A helical tyrosine, set among glutamates and lysines, marks the binding site on this target, a DUF4276 domain-containing protein from Flavobacteriales. All structures and binding effects here were computed, not measured.

Target: MAVIGVECNADRYFFAKLLGNKGLIRKEKNESEVIKGIVQRSKDSFRIGIIDEDKNKRIPADFKEIYKDANSRCFKREEKFQFLFLIGPRQFEHWINSFLIKRNKDVSAFEFESFEEFMQKSKSVTPENDSRFAELIDYVLEEHASFDNHVLKVKLQIEYLLEKKFEFEIKEFVKI

Starting minibinder: SMTLKEAKEEAKALGEEVDAARKAGKASSEHVEKIRKFLERAKGIDDRALRRFVKMQSSLTDAKALFFFKIQVDQLLAQ

Backbone model:
């Protein structure tokens, strides 16, 4: 059962590999459908959504921010165990690029001529079929554990949520 | 040397021990040492999922290693 909703195919590919389980991830049409999939499909179920930061004004009023840093935020629905991650500073591609910057790289290390070209390929139907995209993602997957960073943080936060579900404790979550 | 199957079996057993100790409030530097020694023995095995697991666990502070060990073992075994 897919408990994590994401906006696009690149997100699905990345998070499935990051978490080691394709069955956890479902791609939705857009951020509105990610949110609907959390709040409407099963009103009291445990659910996670991952949407782009530039969609922050779409967050329902009963979701309260429980974590924020320069690249990521996490919201929890009041009285429920439903969570929304916002990845930024704008979109998934910027979130990945921020990681490359922390490693003193840019997309040209993976044969992209520009960030715009990387974004274009990332937004295709099967971005993993572009070997440059696949290699860039593999780099992030291999290196995120090597230092303190936003990709590692979000991975650990999601792992905590998947383990605890309805036993979630804010005091534990904020210490991740 | 340790095989992949043996590493997964040891990870499972150690994960259960660490998780039980953590839930009982008895997790200690002894358990961290067991984790670190296991990871050292397992790091040479040529399996992508295991190598990523070892790298992840090796990068964590002692407190986080204890907290996440069972969780990450379960993910490794669910491959």
């Amino acid at each position: 059962m897919a408990v994590i909703g994401v906006e696009c195919n690149a997100d699905r590919y990345f998070f499935a590999k990051l978490l080691g389980n394709k069955g956890l991830i479902r791609k939705e049409k857009n951020e509105s459908e990610v949110i609907k999939g959390i709040v409407q499909r099963s009103k009291d179920s445990f659910r996670i959504g991952i949407i782009d930061e530039d969609k922050n004004k779409r967050i329902p009023a009963d979701f309260k921010e429980i974590y924020k840093d320069a690249n990521s935020r996490c919201f929890k629905r009041e009285e429920k165990f439903q969570f929304l991650f916002l990845i930024g500073p704008r979109q998934f591609e910027h979130w990945i690029n921020s990681f490359l910057i922390k490693r003193n790289k840019d997309v040209s290390a993976f044969e992209f001529e520009s960030f715009e070209e990387f974004m274009q390929k990332s937004k295709s139907v099967t971005p993993e079929n572009d070997s440059r995209f696949a290699e860039l993602i593999d780099y992030v997957l291999e290196e995120h554990a090597s230092f303190d960073n936003h990709v590692l943080k979000v991975k650990l936060q999601i792992e905590y949520l998947l383990e605890k579900k309805f036993e979630f404790e804010i005091k534990e979550f904020v210490k991740i | 040397s340790m095989t992949l199957k043996e590493a997964k079996e040891e990870a499972k057993a150690l994960g259960e021990e660490v998780d039980a100790a953590r839930k009982a409030g008895k997790a200690s530097s002894e358990h961290v040492e067991k984790i670190r020694k296991f990871l050292e023995r397992a790091k040479g095995i040529d399996d992508r999922a295991l190598r990523r697991f070892v790298k992840m666990q090796s990068s964590l502070t002692d407190a986080k290693a204890l907290f996440f060990f069972k969780i990450q073992v379960d993910q490794l075994l669910a491959q």

Each round mutated the parent, the best binder so far. Residues numbered above 79 are the target's, and lower numbers are the binder's unless stated.

## Round 1: K55M/F67R

K55, on helix 3, formed a salt bridge with E143 and hydrogen bonds to S146 and the E142 backbone. F67, on helix 4, rested against Y160. The variant was predicted to bind much more weakly and was dropped. It had no reliable pose, perhaps because polar links and aromatic packing were removed together.

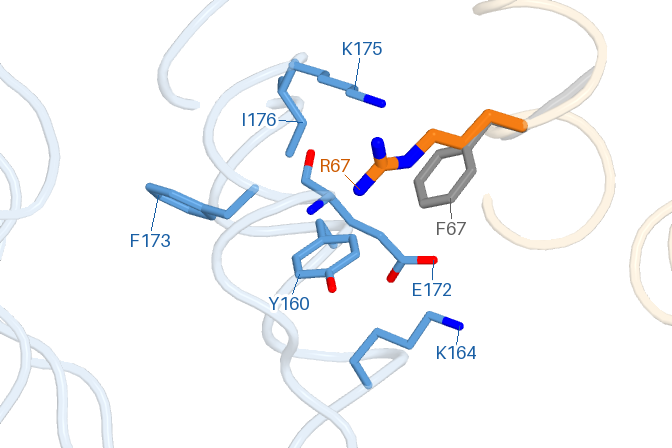
F67R laid onto the parent's pose near Y160, K164 and I176, with the old side chain gray, the new one orange and target residues blue. Each close-up shows one of several predicted models, with close polar atoms joined by dashes; only those that persist from model to model count as bonds in the text.

## Round 2: I45V/A63D

Neither I45, in a loop, nor A63, on helix 4, had a steady target contact. Predicted binding was much tighter, and this became the parent. The new residues also stayed off the target, but R22 gained a salt bridge with E163, F67 packed against E163, and S59 lost a hydrogen bond. The benefit was presumably indirect.

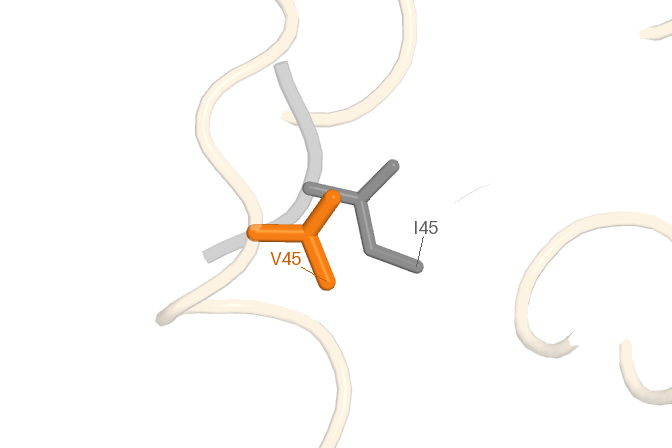
I45V, with no target residue close enough to draw.

## Round 3: R48G/K55H/I71L

R48, on helix 3, paired with D138 and E142, K55 engaged E142, E143, A145 and S146, and I71 lay against E159 and E163. The mutant was predicted to bind much more weakly, so the parent stayed. No dependable pose emerged. Removing two positive charges beside an acidic patch may have contributed.

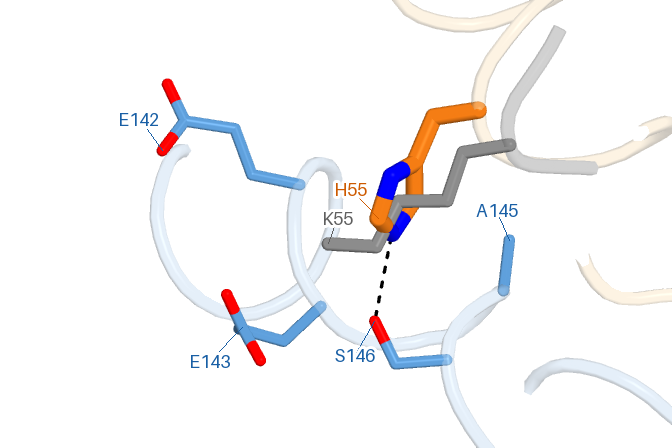
K55H beside E142, E143, A145 and S146.

## Round 4: R52E/K55R/M56Q

On helix 3, R52 formed salt bridges with D138 and E142, K55 bridged to E143, and M56 nestled against H144, A145, L152 and K155. This set was discarded, with much weaker predicted binding. E52 only grazed the target, R55 lost the bridge, and Q56 added hydrogen bonds to K155 and E159. Putting a carboxylate near D138 and E142 was a likely cost.

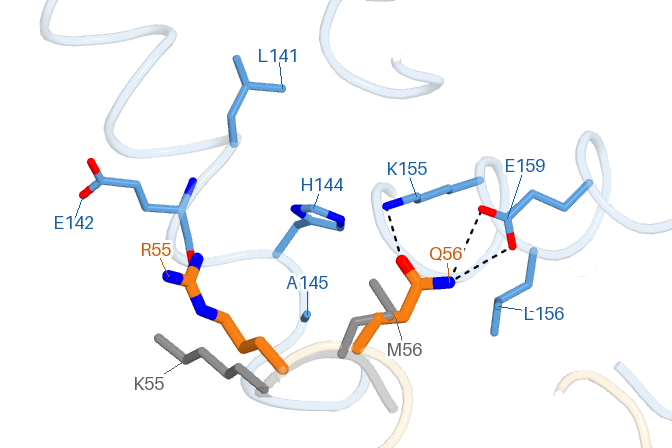
M56Q/K55R near E142, A145, K155 and E159.

## Round 5: K8L/F38L/S59H

K8 and F38, on helices 1 and 2, had no steady target contacts, while S59 on helix 3 just brushed A145. Predicted to bind more tightly, the variant took over as parent. Only H59 reached the target, packing on A145 and F147 and hydrogen bonding to D148 and the A145 backbone. A polar ring plausibly suited this loop, though it was not tested alone.

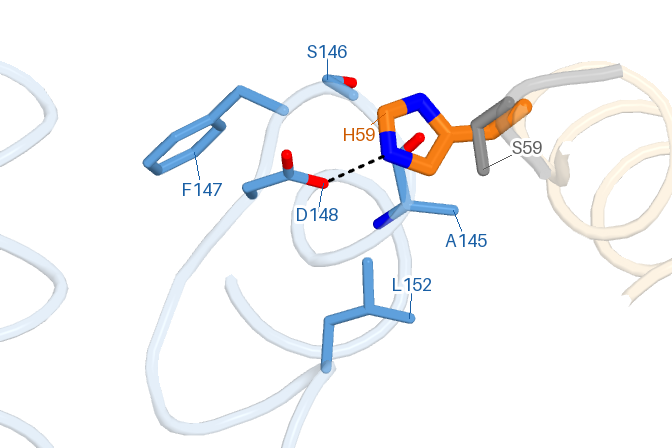
S59H at the loop from A145 to D148.

## Round 6: H59M/Q79S

H59 held its two hydrogen bonds to the loop, and the terminal Q79 leaned on target G20. The pair was predicted to bind much more weakly and was not kept. M59 still packed against the loop but made neither bond, S79 hardly reached G20, and the R22 salt bridge disappeared. Greasy bulk apparently could not replace histidine's polar contacts.

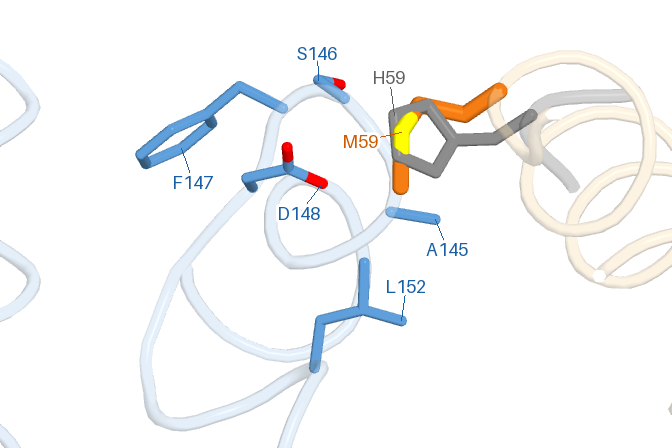
H59M beside A145, F147, D148 and L152.

## Round 7: K55N/Q75N

K55 contacted E142, E143 and S146. Q75, on helix 4, packed on and hydrogen bonded to both E159 and target L19. The model predicted weaker binding, leaving the parent in place. N75 kept its hydrogen bonds but no longer packed on E159, and N55 scarcely met the target. Both side chains may have been too short.

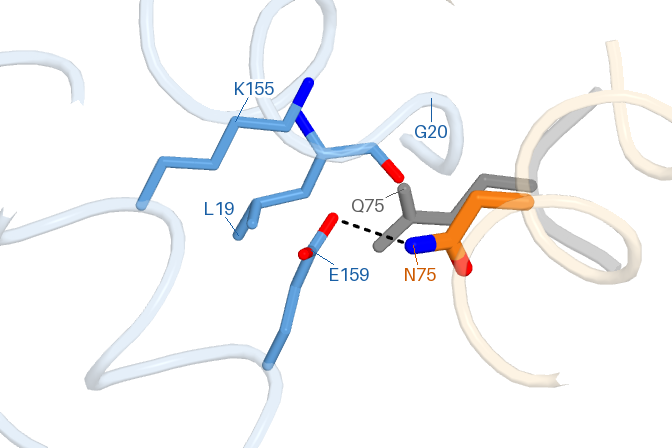
Q75N near target L19, G20, K155 and E159.

## Round 8: K64L/F67Y

On helix 4, K64 lay against I176, and F67 against Y160, E163 and K164. This variant was predicted to bind more weakly and was set aside. L64 had no steady contact, Y67 no longer packed on E163, and K55 lost its bond to S146. The reduced packing could account for the decline.

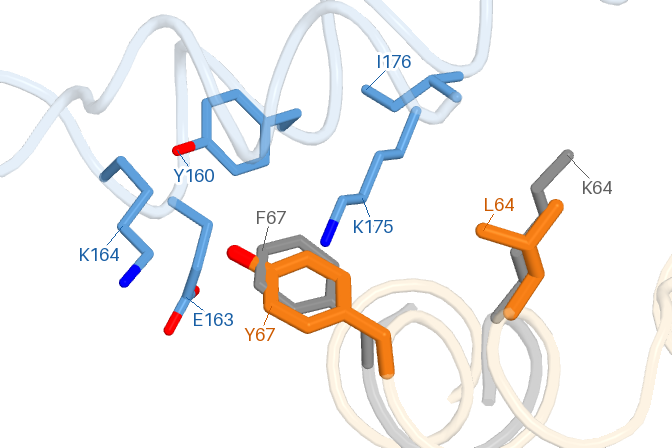
F67Y/K64L near Y160, E163, K164 and I176.

## Round 9: Q57M/T61D

Q57, on helix 3, and T61, in the following loop, made no lasting target contact. The double mutant was predicted to bind more tightly and became the parent. Neither new residue engaged the target. M56 gained packing on L156 and H59 on S146, while R48 traded D138 for E142 and K55 lost its links to E142 and E143. These shifts did not clearly explain the gain.

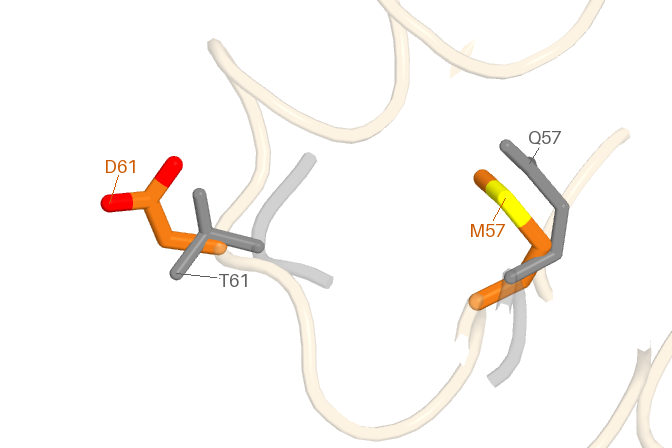
Q57M/T61D, with no target residue close enough to draw.

## Round 10: R22K/R52H/K55L

R22, on helix 1, formed a salt bridge with E163, as R52 did with E142. K55 now only skimmed A145. Much weaker predicted binding ruled the variant out. K22 lost steady contact, H52 packed on E142 and A145 and bonded to the L141 backbone, and L55 remained marginal. The two missing salt bridges were the likeliest cause.

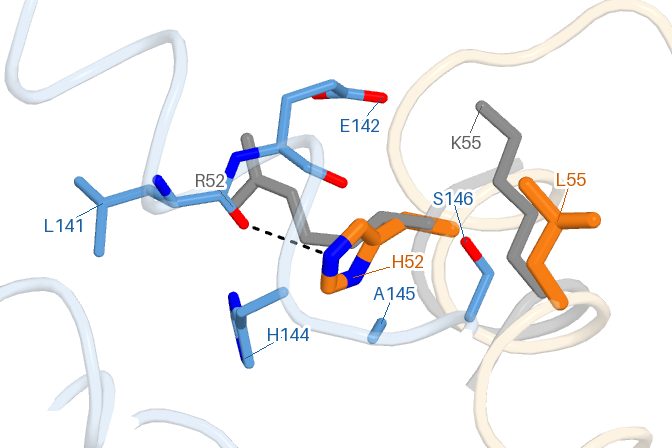
R52H/K55L near L141, E142 and A145.

## Round 11: R48K/Q72R

R48 packed on and paired with E142, and Q72, on helix 4, hydrogen bonded to E159. The parent was retained, as these mutations were predicted to weaken binding. K48 barely reached E142, and M56, F68 and I71 each lost some packing. R72 gained a salt bridge with E159, but its charge sat close to K155, possibly offsetting that gain.

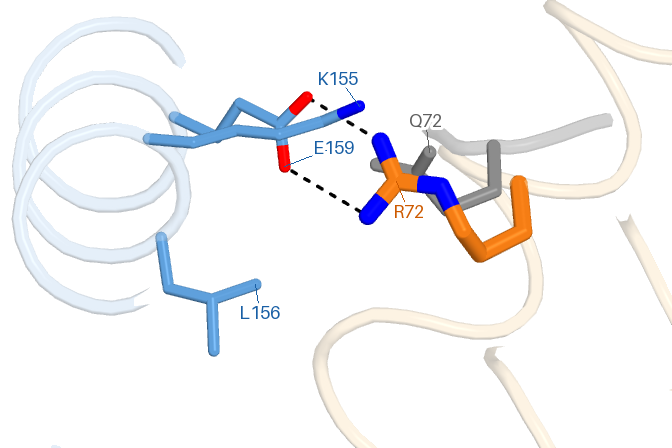
Q72R near K155, L156 and E159.

## Round 12: M56Y/Q72L

M56 fitted against A145, L152, K155 and L156, while Q72 bonded to E159. The variant, predicted to bind much more weakly, went no further. Its pose was uncertain. A rigid tyrosine may have crowded the methionine's space, and leucine could not supply the hydrogen bond.

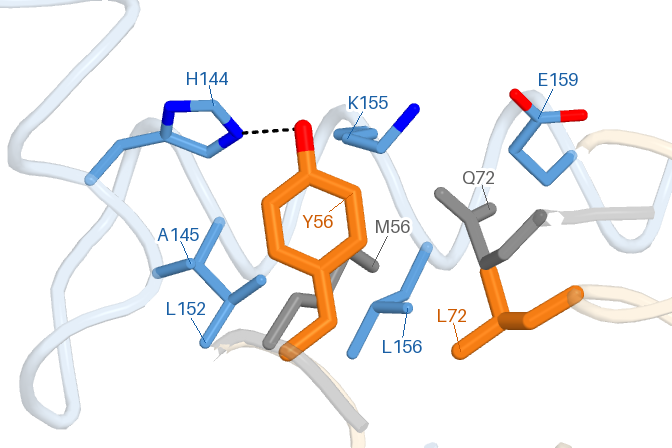
M56Y/Q72L near A145, L152, K155 and E159.

## Round 13: R52K/M56Y/H59F

R52 paired with E142, M56 covered the patch around L152, and H59 packed on S146 and F147 while bonding to D148. Predicted binding was much weaker, and the parent stood. No trustworthy pose was found. Tyrosine 56 was again a suspect, as was a ring at 59 unable to bond to D148.

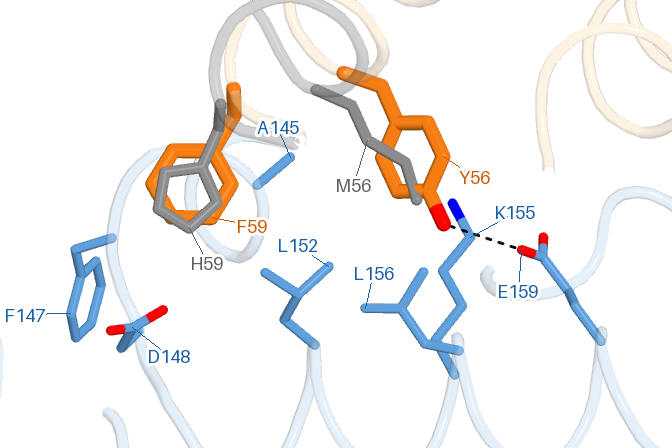
M56Y/H59F near F147, D148, L152 and L156.

## Round 14: R52N/I71K/Q72R

R52 bridged to E142, I71 packed on E159 and E163, and Q72 bonded to E159. The triple mutant was predicted to bind much more weakly and was rejected. It could not be placed with confidence. Adding positive charge near E159 and E163 seemingly did not make up for the contacts removed.

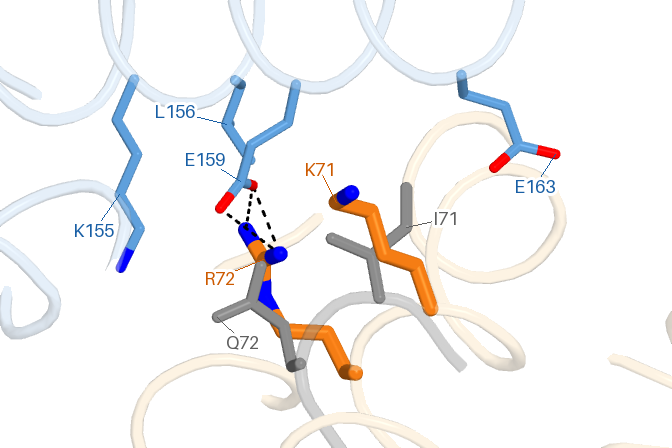
Q72R/I71K near K155, E159 and E163.

## Round 15: R22S/K64Q/F67A

R22 paired with E163, K64 touched I176 and bonded to the K175 backbone, and F67 covered Y160, E163 and K164. These mutations were dropped after a prediction of much weaker binding. No settled pose resulted, probably because a salt bridge and a broad aromatic contact went at once.

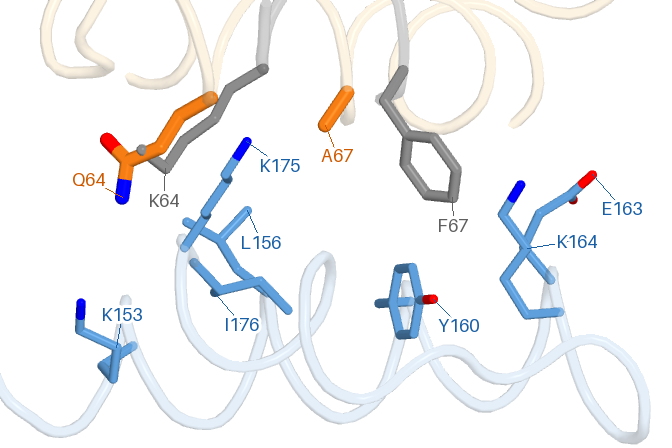
K64Q/F67A near Y160, K164, K175 and I176.

## What the target wants

The best design came from round 9 and carried K8L/F38L/I45V/Q57M/S59H/T61D/A63D. It was predicted, in a confident pose, to bind much more tightly than the starting binder.

Final design: SMTLKEALEEAKALGEEVDAARKAGKASSEHVEKIRKLLERAKGVDDRALRRFVKMMSHLDDDKALFFFKIQVDQLLAQ

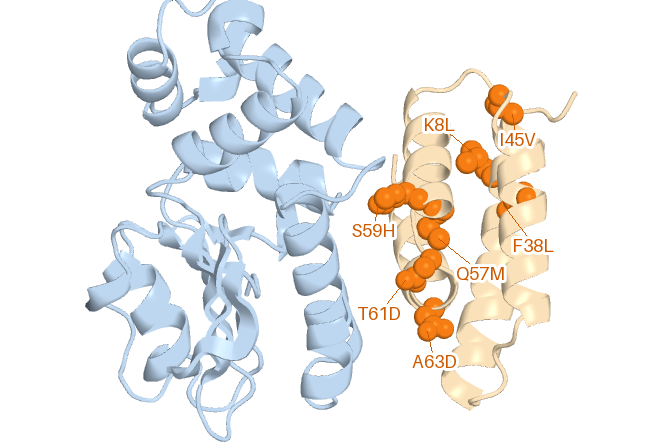
The final complex, with the target pale blue, the binder pale orange and side chains that differ from the start as orange spheres.

The predictions favored arginines at binder positions 48 and 52 facing E142, and at 22 facing E163. They favored flexible, nonpolar M56 against L152 and L156, and H59 bonding to D148. On helix 4, F67, F68 (never mutated) and I71 packed around E159, Y160 and E163, neutral Q72 and Q75 bonded to E159, and K64 reached K175 and I176.

Variants that replaced those arginines, placed an acid at 52 or tyrosine at 56, made 59 nonpolar, put arginine at 72 or altered F67 were all predicted to bind more weakly. So was every variant lacking K55, although that residue ended with little contact. Because mutations always came in groups, these preferences remain inferences. Six of the seven retained mutations made no steady target contact, so the predictions also favor exploring positions outside the interface.